Designing an antibody Fv against bleomycin resistance protein

The target is bleomycin resistance protein from Pseudomonadota (its residues carry no prefix): MNEQRWNALVPEFSVTDFGRSLAFYTNILGFSIQHQRTEPDFAYLDLEGAQIMLEQLSGNSWATGDMTPPLGRGVNFQIEISDLQPILQRLKAVQHPLFSEPEDEWYETEDSLSGQREFLVVDPDGYLLRFCQFLGEKPLES

The starting Fv, numbered sequentially along its heavy (H:) and light (L:) chains: VH: EVQLVESGGGLVQPGGSLRLSCAASGFTFGDSTMHWVRQAPGKGLEWVASINPKYGTTYYADSVKGRFTISADTSKNTAYLQMNSLRAEDTAVYYCARYDYSGYLDYWGQGTLVTVSS VL: DIQMTQSPSSLSASVGDRVTITCRASQSIEFLLAWYQQKPGKAPKLLIYSADNLESGVPSRFSGSRSGTDFTLTISSLQPEDFATYYCQQGFDLPRTFGQGTKVEIK

Predicted structure:
């Protein structure tokens, strides 16, 4: 019915165990599968407009260096979603630790403060994810 | 093929100790949470403890906290339950089970009987 | 702790009957509810995961449903091999908790 538009930028994660990573991203993090194929095992995922691809690491993968975990060194991925709590609860349920506990930040814009809540988690291969939730705006005190 | 095999059950006096083992095969041990669930004779299922072997995170039922210790040895694909200060109410069949990112306890062992009696 | 209240505690039924077992969570557990079947002397066997997904190899006469915090296991046409005890279990939070069980007996 509705065809998912591809974002202009979509990171692709080479993963060491596709089945494990797909289950983590779909069952724990809540991503939905937009497209999936085999040879190699591959999935295109979406969560509230954030899109990520997963592909099974193989000898034919485009690698810029050593692919020994932890993978994704030097990058992190900010993912804005409407509610962090369901993911936090599912991570707790499988006893998967957080990289950083939830914290609120308020930062000044032109004439208000904007708030976000953020936690960080490392996926099974080491990719660092920053889930954030917009908390709204409040007025500056004058 | 996923298999879980419990061992180490037996008869022990109150106040005694036992160590149960759950030998796992057919899956990547560190990708699953390992659970112990017990069932007293004629009674329902009671969750006891769980460990995520990759991260070492543990959790215990209140009824066993301070007395039982769950651990895992990833080099042997084995989870353990060290049971100390055993009481008569700990008498049960002890099952190990796995929970992976697919969200369910999909494989269970055959169980090992622990009887705490004088 | 999340309490799982399962009903009935037992029931008697005949082959061919429709059987319904309910489980109520004391708070939201989303879809993280499993149903297990246990026969005497055997380990529990997973039937339904994530409230309404049928485990591989489980007959289609078994189904699960959710309405808020109320969960239902239905056997559409009871078979001789279905006489067993059934448990629900929440996978949402620690400690894990089970319903007290429902024994399904032959009439």

Every structure and outcome here is computed, so each verdict reflects a predicted interface rather than an experiment.

1. Problem. H:Ile51 in CDR-H2 grazes target Gln95. H:Tyr101 in CDR-H3 packs against Arg20, Ala23, Phe24, Ile28 and Val94 and hydrogen-bonds to Asn27 and His96. What follows from H:isoleucine 51 to glutamine with H:tyrosine 101 to isoleucine? Solution. Predicted affinity decreases sharply, and no reliable pose emerges. Isoleucine probably cannot replace the broad aromatic ring, though either edit could be responsible.

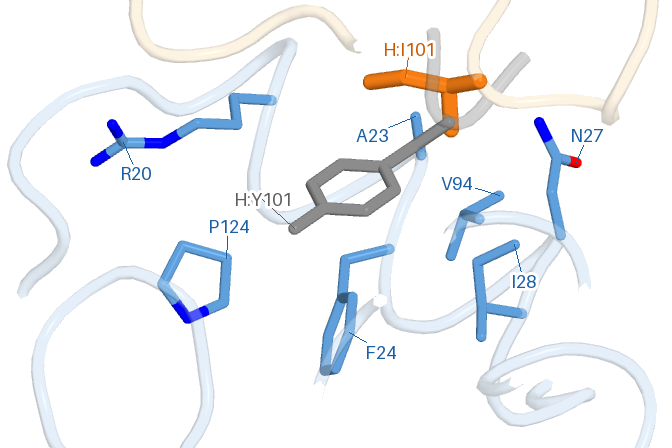
H:tyrosine 101 to isoleucine, overlaid on the earlier pose near Arg20, Phe24 and Asn27, with the old side chain gray, the new one orange and target residues blue. Dashes in these pictures mark polar contacts in a single prediction; only those that persist from model to model count as bonds in the text.

2. Problem. H:Pro53 in CDR-H2 makes no lasting contact, and L:Leu32 in CDR-L1 brushes Arg90. How does H:proline 53 to valine fare with L:leucine 32 to aspartate? Solution. The predicted effect is strongly positive, and this variant becomes the current lead. Neither new residue steadily touches the target, so direct contacts do not explain the gain. H:Lys54 now packs against Pro124, perhaps because its loop settles differently.

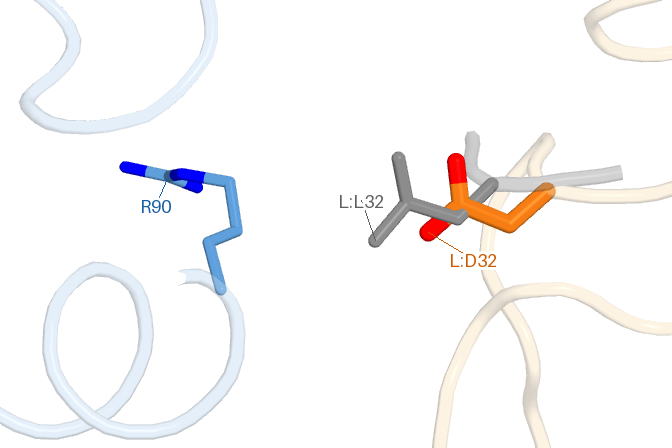
L:leucine 32 to aspartate, with target Arg90.

3. Problem. H:Thr33 in CDR-H1 skims Val94 and Gln95, while H:Tyr99 in CDR-H3 rests on Val94. What comes of H:threonine 33 to leucine and H:tyrosine 99 to leucine? Solution. Predicted affinity increases, and both edits join the current lead. H:Leu33 packs against Val94 and Gln95, H:Leu99 only grazes Val94, and L:Leu94 gains contact with Lys92. Nonpolar bulk may be better distributed around Val94, but neither edit is isolated.

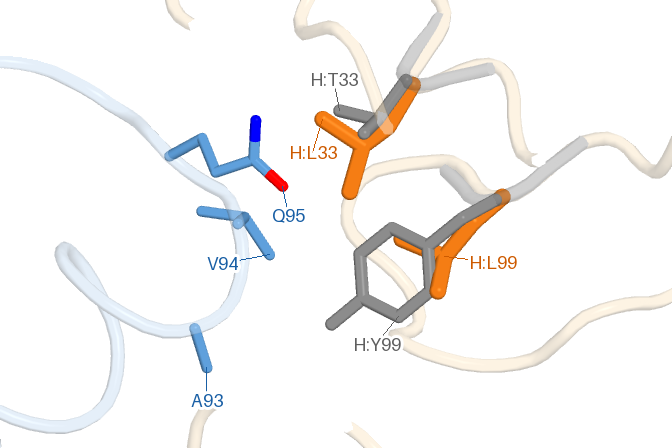
H:threonine 33 to leucine and H:tyrosine 99 to leucine, with target Ala93, Val94 and Gln95.

4. Problem. H:Leu33 lies against Val94 and Gln95, and L:Arg96 in CDR-L3 hydrogen-bonds to the Ala93 backbone. What do H:leucine 33 to phenylalanine and L:arginine 96 to lysine do? Solution. The predicted effect is negative, so the current lead stays. Lysine keeps the hydrogen bond, but phenylalanine packs only on Val94, and H:Tyr101 loses contact with Pro124. The rigid ring may fit this space less well.

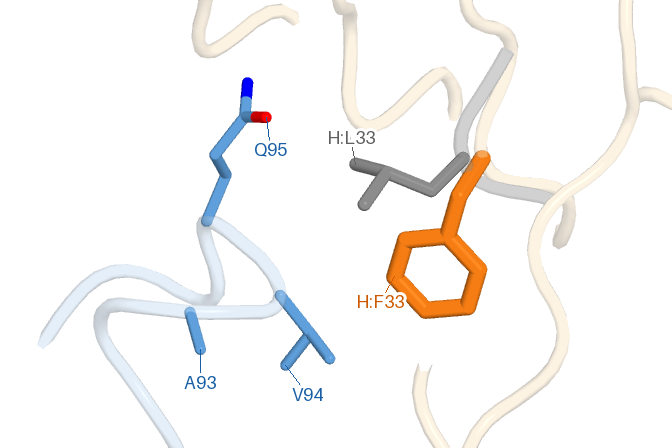
H:leucine 33 to phenylalanine, with target Ala93, Val94 and Gln95.

5. Problem. H:Leu99 grazes Val94, while H:Gly103 in CDR-H3 and L:Asp32 have no stable contacts. What results from H:leucine 99 to threonine, H:glycine 103 to phenylalanine and L:aspartate 32 to leucine? Solution. Predicted affinity increases, and all three edits carry forward, restoring the original L:Leu32. Only H:Phe103 engages the target, against helical Asn27, Ile28, Arg90, Ala93 and Val94. Covering this partly hydrophobic patch plausibly outweighs H:Tyr101 withdrawing from Ile28 and Val94, although the edits share the credit.

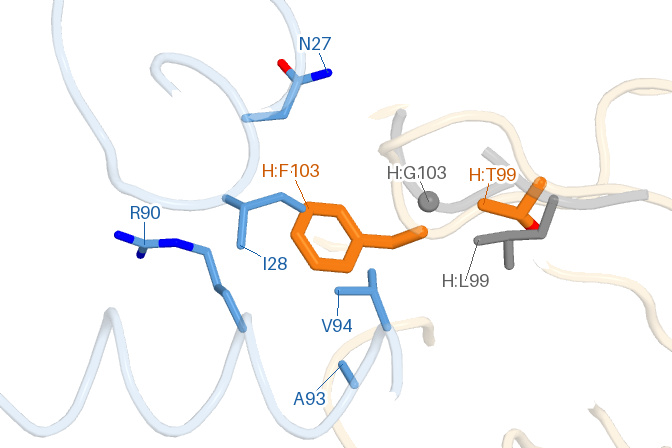
H:glycine 103 to phenylalanine and H:leucine 99 to threonine, with target Ile28, Arg90 and Val94.

6. Problem. H:Leu33 packs on Val94 and Gln95, and H:Thr58 in CDR-H2 brushes Gln95. What is the effect of H:leucine 33 to alanine with H:threonine 58 to leucine? Solution. Predicted affinity is essentially unchanged, and neither edit is kept. Alanine loses the packing, H:Leu58 stays peripheral, and H:Asn52 gains a hydrogen bond to the Gln95 backbone. That bond may compensate, or H:Leu33 may contribute little here.

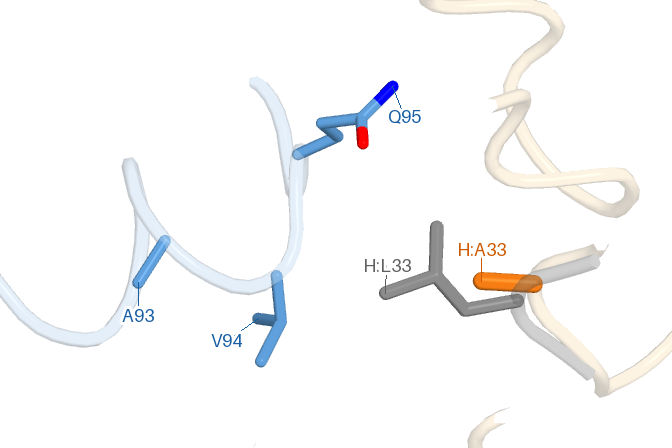
H:leucine 33 to alanine, with target Ala93, Val94 and Gln95.

7. Problem. H:Ser50 in CDR-H2 hydrogen-bonds to Gln95. L:Asp93 in CDR-L3 hydrogen-bonds to Gln89 and forms a salt bridge with Lys92. How do H:serine 50 to threonine and L:aspartate 93 to alanine perform? Solution. The predicted effect is strongly negative, and the variant is dropped. Threonine merely packs on Gln95, and alanine hardly reaches Gln89. Lost polar interactions on either chain could account for the decline.

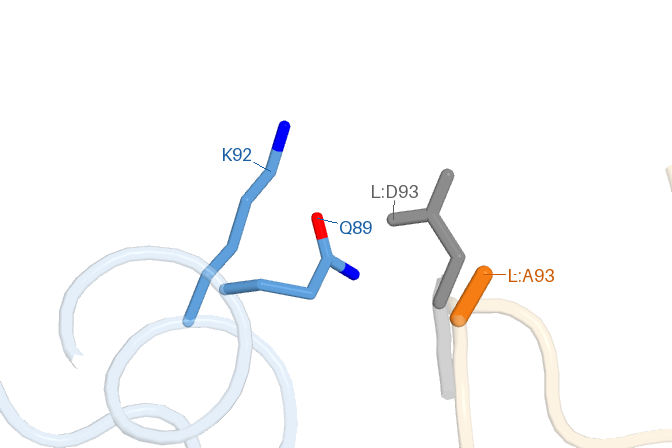
L:aspartate 93 to alanine, with target Gln89 and Lys92.

8. Problem. H:Thr58 skims Gln95, and H:Phe103 covers the patch around Ile28 and Val94. What happens with H:threonine 58 to proline and H:phenylalanine 103 to proline? Solution. Predicted affinity decreases, leaving the current lead in place. H:Pro58 remains marginal, H:Pro103 makes no steady contact, and H:Tyr101 shifts from Arg20 and Asn27 toward Val94 and His96. Losing the ring is a likely cost, and either proline may also strain its backbone.

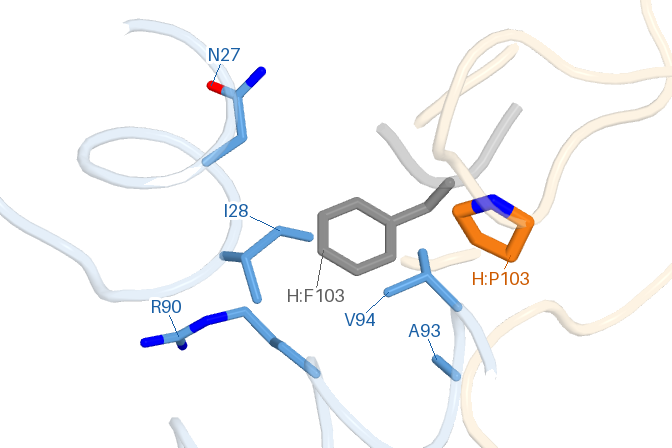
H:phenylalanine 103 to proline, with target Ile28, Arg90 and Val94.

9. Problem. H:Asn52 in CDR-H2 hydrogen-bonds to the Val94 backbone and packs on Gln95. L:Leu94 in CDR-L3 lies against Lys92 and Gln95. What about H:asparagine 52 to tyrosine with L:leucine 94 to threonine? Solution. A large decrease in predicted affinity rules it out, and the pose is uncertain. Tyrosine may crowd the target backbone, while threonine offers less nonpolar surface.

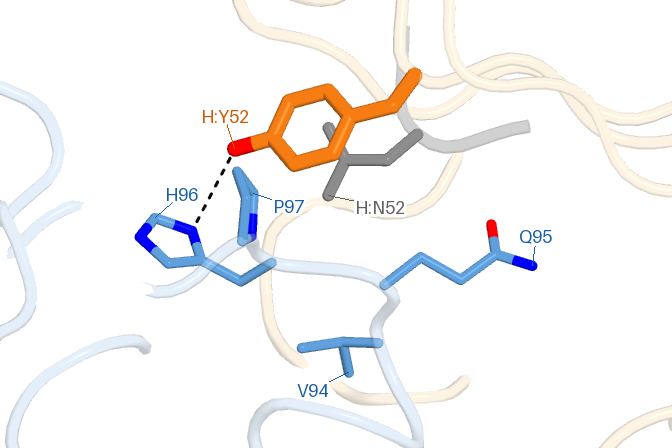
H:asparagine 52 to tyrosine, with target Val94, Gln95 and His96.

10. Problem. In CDR-H2, H:Lys54 packs on Pro124 and hydrogen-bonds to its backbone, close to the similarly charged Arg20. H:Tyr55 rests on His96 and Pro97. What do H:lysine 54 to phenylalanine and H:tyrosine 55 to leucine bring? Solution. Predicted affinity decreases steeply, so both are discarded. Phenylalanine packs on Arg20 and Pro124 without the hydrogen bond, and leucine keeps only His96. These losses seem to outweigh any relief from charge repulsion.

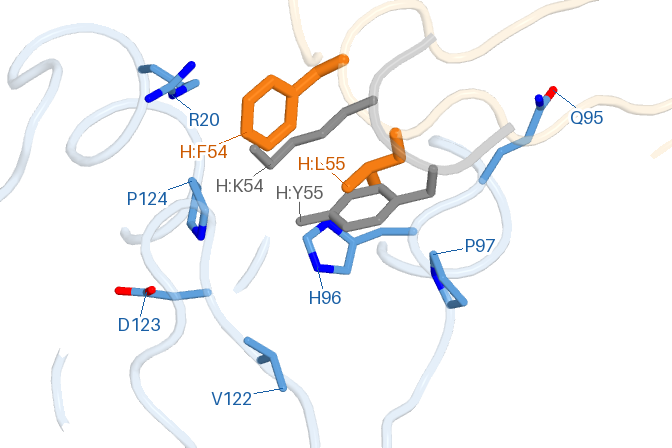
H:lysine 54 to phenylalanine and H:tyrosine 55 to leucine, with target Arg20, His96, Pro97 and Pro124.

11. Problem. H:Asn52 bonds to the Val94 backbone and flanks Gln95, as L:Leu94 flanks Lys92 and Gln95. How does H:asparagine 52 to threonine do with L:leucine 94 to aspartate? Solution. The predicted effect is strongly negative, with no dependable pose, and the current lead stands. Threonine may be too short for the hydrogen bond, and aspartate puts charge where nonpolar packing was.

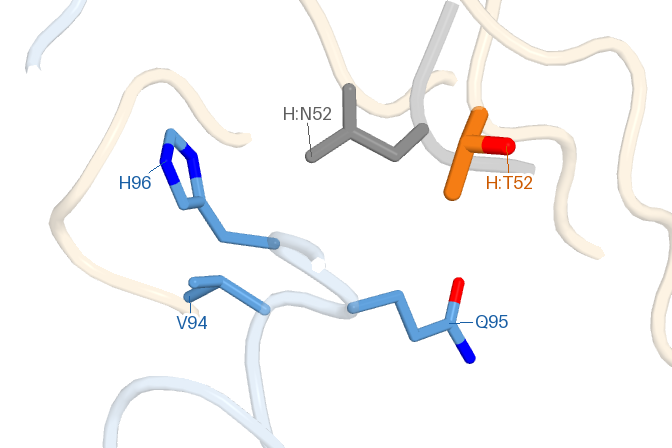
H:asparagine 52 to threonine, with target Val94, Gln95 and His96.

12. Problem. H:Ser102 in CDR-H3 brushes Asn27 and Val94, and L:Asp93 pairs with Gln89 and Lys92. What follows from H:serine 102 to aspartate and L:aspartate 93 to glutamate? Solution. The predicted effect is about neutral, and the variant is not adopted. H:Asp102 touches the target only lightly, and L:Glu93 loses both the hydrogen bond and the salt bridge. Those bonds may be dispensable, at least while a negative charge remains nearby.

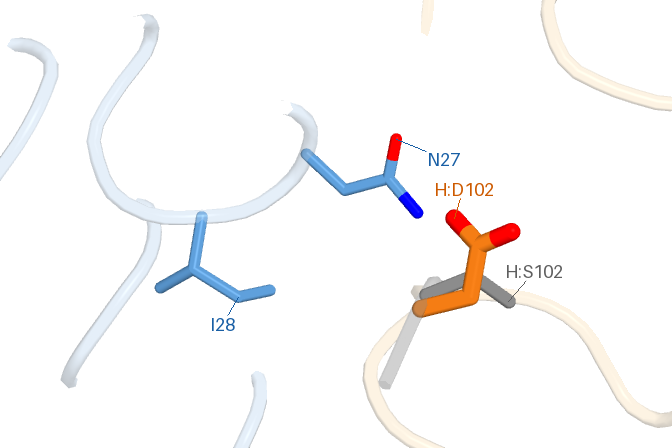
H:serine 102 to aspartate, with target Asn27 and Ile28.

13. Problem. H:Tyr55 packs on His96 and Pro97, and L:Gly91 in CDR-L3 skims Ala93. What comes of H:tyrosine 55 to threonine with L:glycine 91 to threonine? Solution. Predicted affinity decreases greatly, no convincing pose is found, and both edits are dropped. H:Thr55 probably cannot cover the two target rings, and L:Thr91 may crowd or distort its loop.

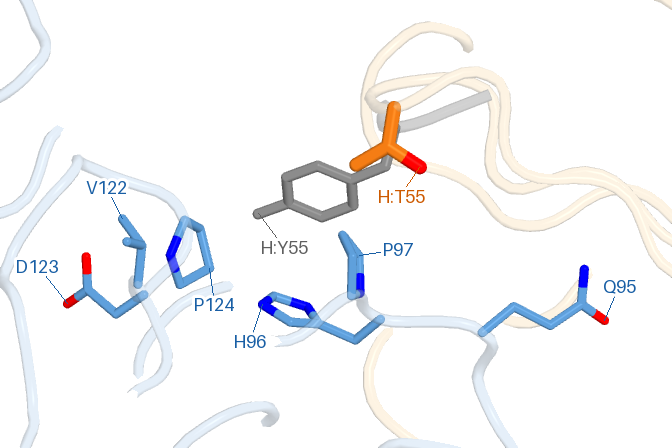
H:tyrosine 55 to threonine, overlaid on the earlier pose near target His96 and Pro97.

14. Problem. L:Phe92 in CDR-L3 packs on Gln89 and hydrogen-bonds to it through its own backbone, while L:Arg96 bonds to the Ala93 backbone. What do L:phenylalanine 92 to valine and L:arginine 96 to asparagine do? Solution. The current lead stays, as the predicted effect is strongly negative. Valine keeps only the packing, asparagine scarcely reaches Ala93, and L:Asp93 loses its bonds to Gln89 and Lys92. The shorter side chains appear to loosen the whole loop's hold.

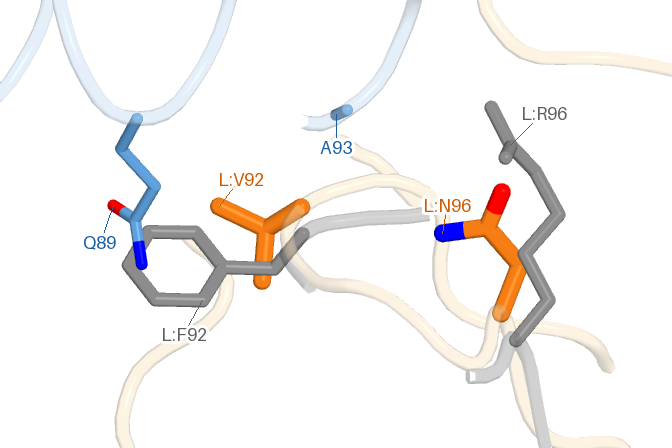
L:phenylalanine 92 to valine and L:arginine 96 to asparagine, with target Gln89 and Ala93.

15. Problem. H:Asp31 in CDR-H1 forms a salt bridge with Arg20 near the like-charged Asp17. H:Thr57 in CDR-H2 bonds to and packs on Gln95, and H:Phe103 covers the Ile28 patch. What results from H:aspartate 31 to tyrosine, H:threonine 57 to serine and H:phenylalanine 103 to tyrosine? Solution. Predicted affinity decreases markedly, and none is kept. The salt bridge disappears, and serine retains the hydrogen bonds without the packing. H:Tyr103 bonds to the Asn27 backbone but leaves Ala93 and Val94. Any of these losses could contribute.

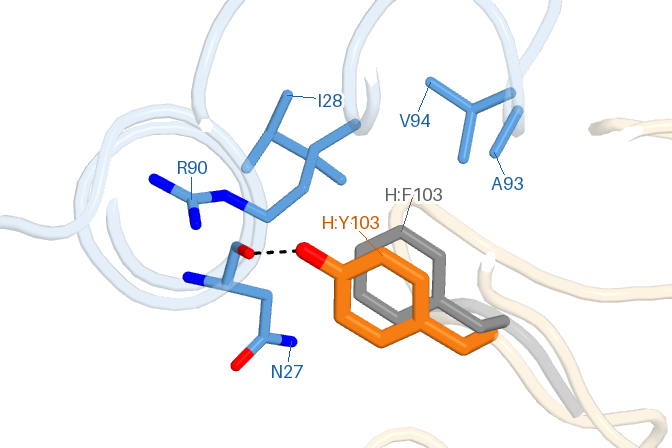
H:phenylalanine 103 to tyrosine, with target Asn27, Ile28, Ala93 and Val94.

16. Problem. L:Phe92 bonds to and packs on Gln89, and L:Leu94 touches Lys92 and Gln95. How does L:phenylalanine 92 to asparagine fare with L:leucine 94 to phenylalanine? Solution. A strongly negative predicted effect leaves the current lead intact. Asparagine keeps only the backbone bond, L:Phe94 packs on Ala93 and Gln95, and H:Ser50 loses a hydrogen bond to Gln95. The new ring may disturb the fit around Gln95, adding to the lost Gln89 packing.

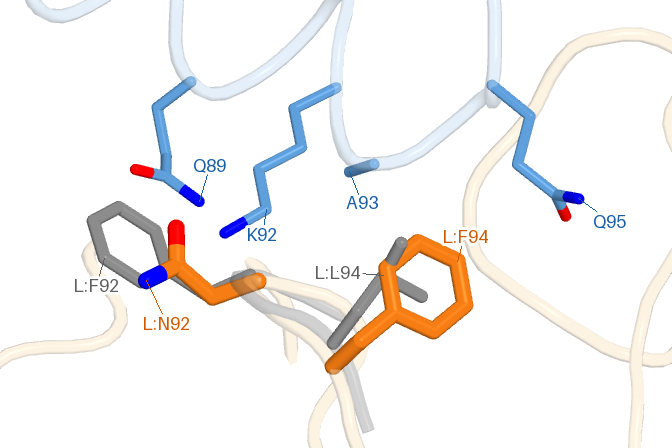
L:phenylalanine 92 to asparagine and L:leucine 94 to phenylalanine, with target Gln89, Lys92, Ala93 and Gln95.

17. Problem. H:Thr58 grazes Gln95. H:Tyr101 packs on Arg20, Ala23, Phe24 and Pro124, its backbone bonding to Asn27, and H:Phe103 covers the Ile28 patch. What happens with H:threonine 58 to valine, H:tyrosine 101 to tryptophan and H:phenylalanine 103 to tyrosine? Solution. Predicted affinity decreases sharply, and the variant is set aside. Valine stays peripheral, tryptophan gains His96 but loses Ala23 and Asn27, and H:Tyr103 packs only on Ile28 and Val94. The enlarged rings may not fit side by side.

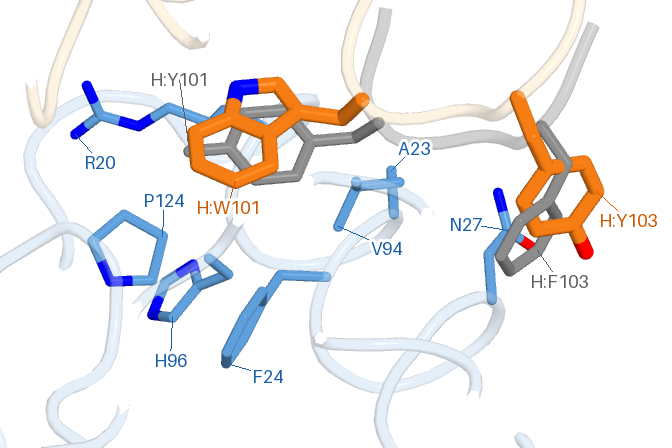
H:tyrosine 101 to tryptophan and H:phenylalanine 103 to tyrosine, with target Arg20, Phe24, Asn27 and Val94.

The best design is variant 5, which differs from the start at H:Leu33, H:Val53, H:Thr99 and H:Phe103 and has a confidently modelled interface with much higher predicted affinity: VH: EVQLVESGGGLVQPGGSLRLSCAASGFTFGDSLMHWVRQAPGKGLEWVASINVKYGTTYYADSVKGRFTISADTSKNTAYLQMNSLRAEDTAVYYCARTDYSFYLDYWGQGTLVTVSS VL: DIQMTQSPSSLSASVGDRVTITCRASQSIEFLLAWYQQKPGKAPKLLIYSADNLESGVPSRFSGSRSGTDFTLTISSLQPEDFATYYCQQGFDLPRTFGQGTKVEIK

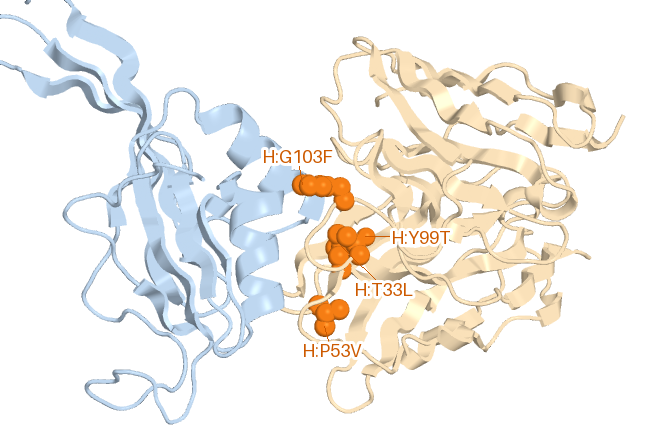
The final complex, with the target pale blue, the binder pale orange and side chains that differ from the start as orange spheres.

Because every variant combines edits, lessons about single positions are inferences. The predictions favor aromatic cover of the target's helices, with H:Tyr101 against Arg20, Ala23 and Phe24, and H:Phe103 against Ile28, Ala93 and Val94. They also favor a ring at H:Tyr55 on His96 and Pro97, and at L:Phe92 on Gln89. Around Val94 and Gln95 they prefer compact hydrogen-bonding residues, H:Ser50, H:Asn52 and H:Thr57, beside aliphatic L:Leu94. H:Leu33 suits this region too, though alanine appears tolerable.

Among charged residues, the predictions favor H:Asp31 opposite Arg20, an acid at L:93 near Lys92, and long H:Lys54 and L:Arg96 reaching the backbones of Pro124 and Ala93. H:Val53 and H:Thr99 accompany the gains without steady contacts of their own. The changes to avoid are removing the interface's aromatic rings, enlarging those in CDR-H3, crowding Gln95, and shortening side chains that reach the target's backbone.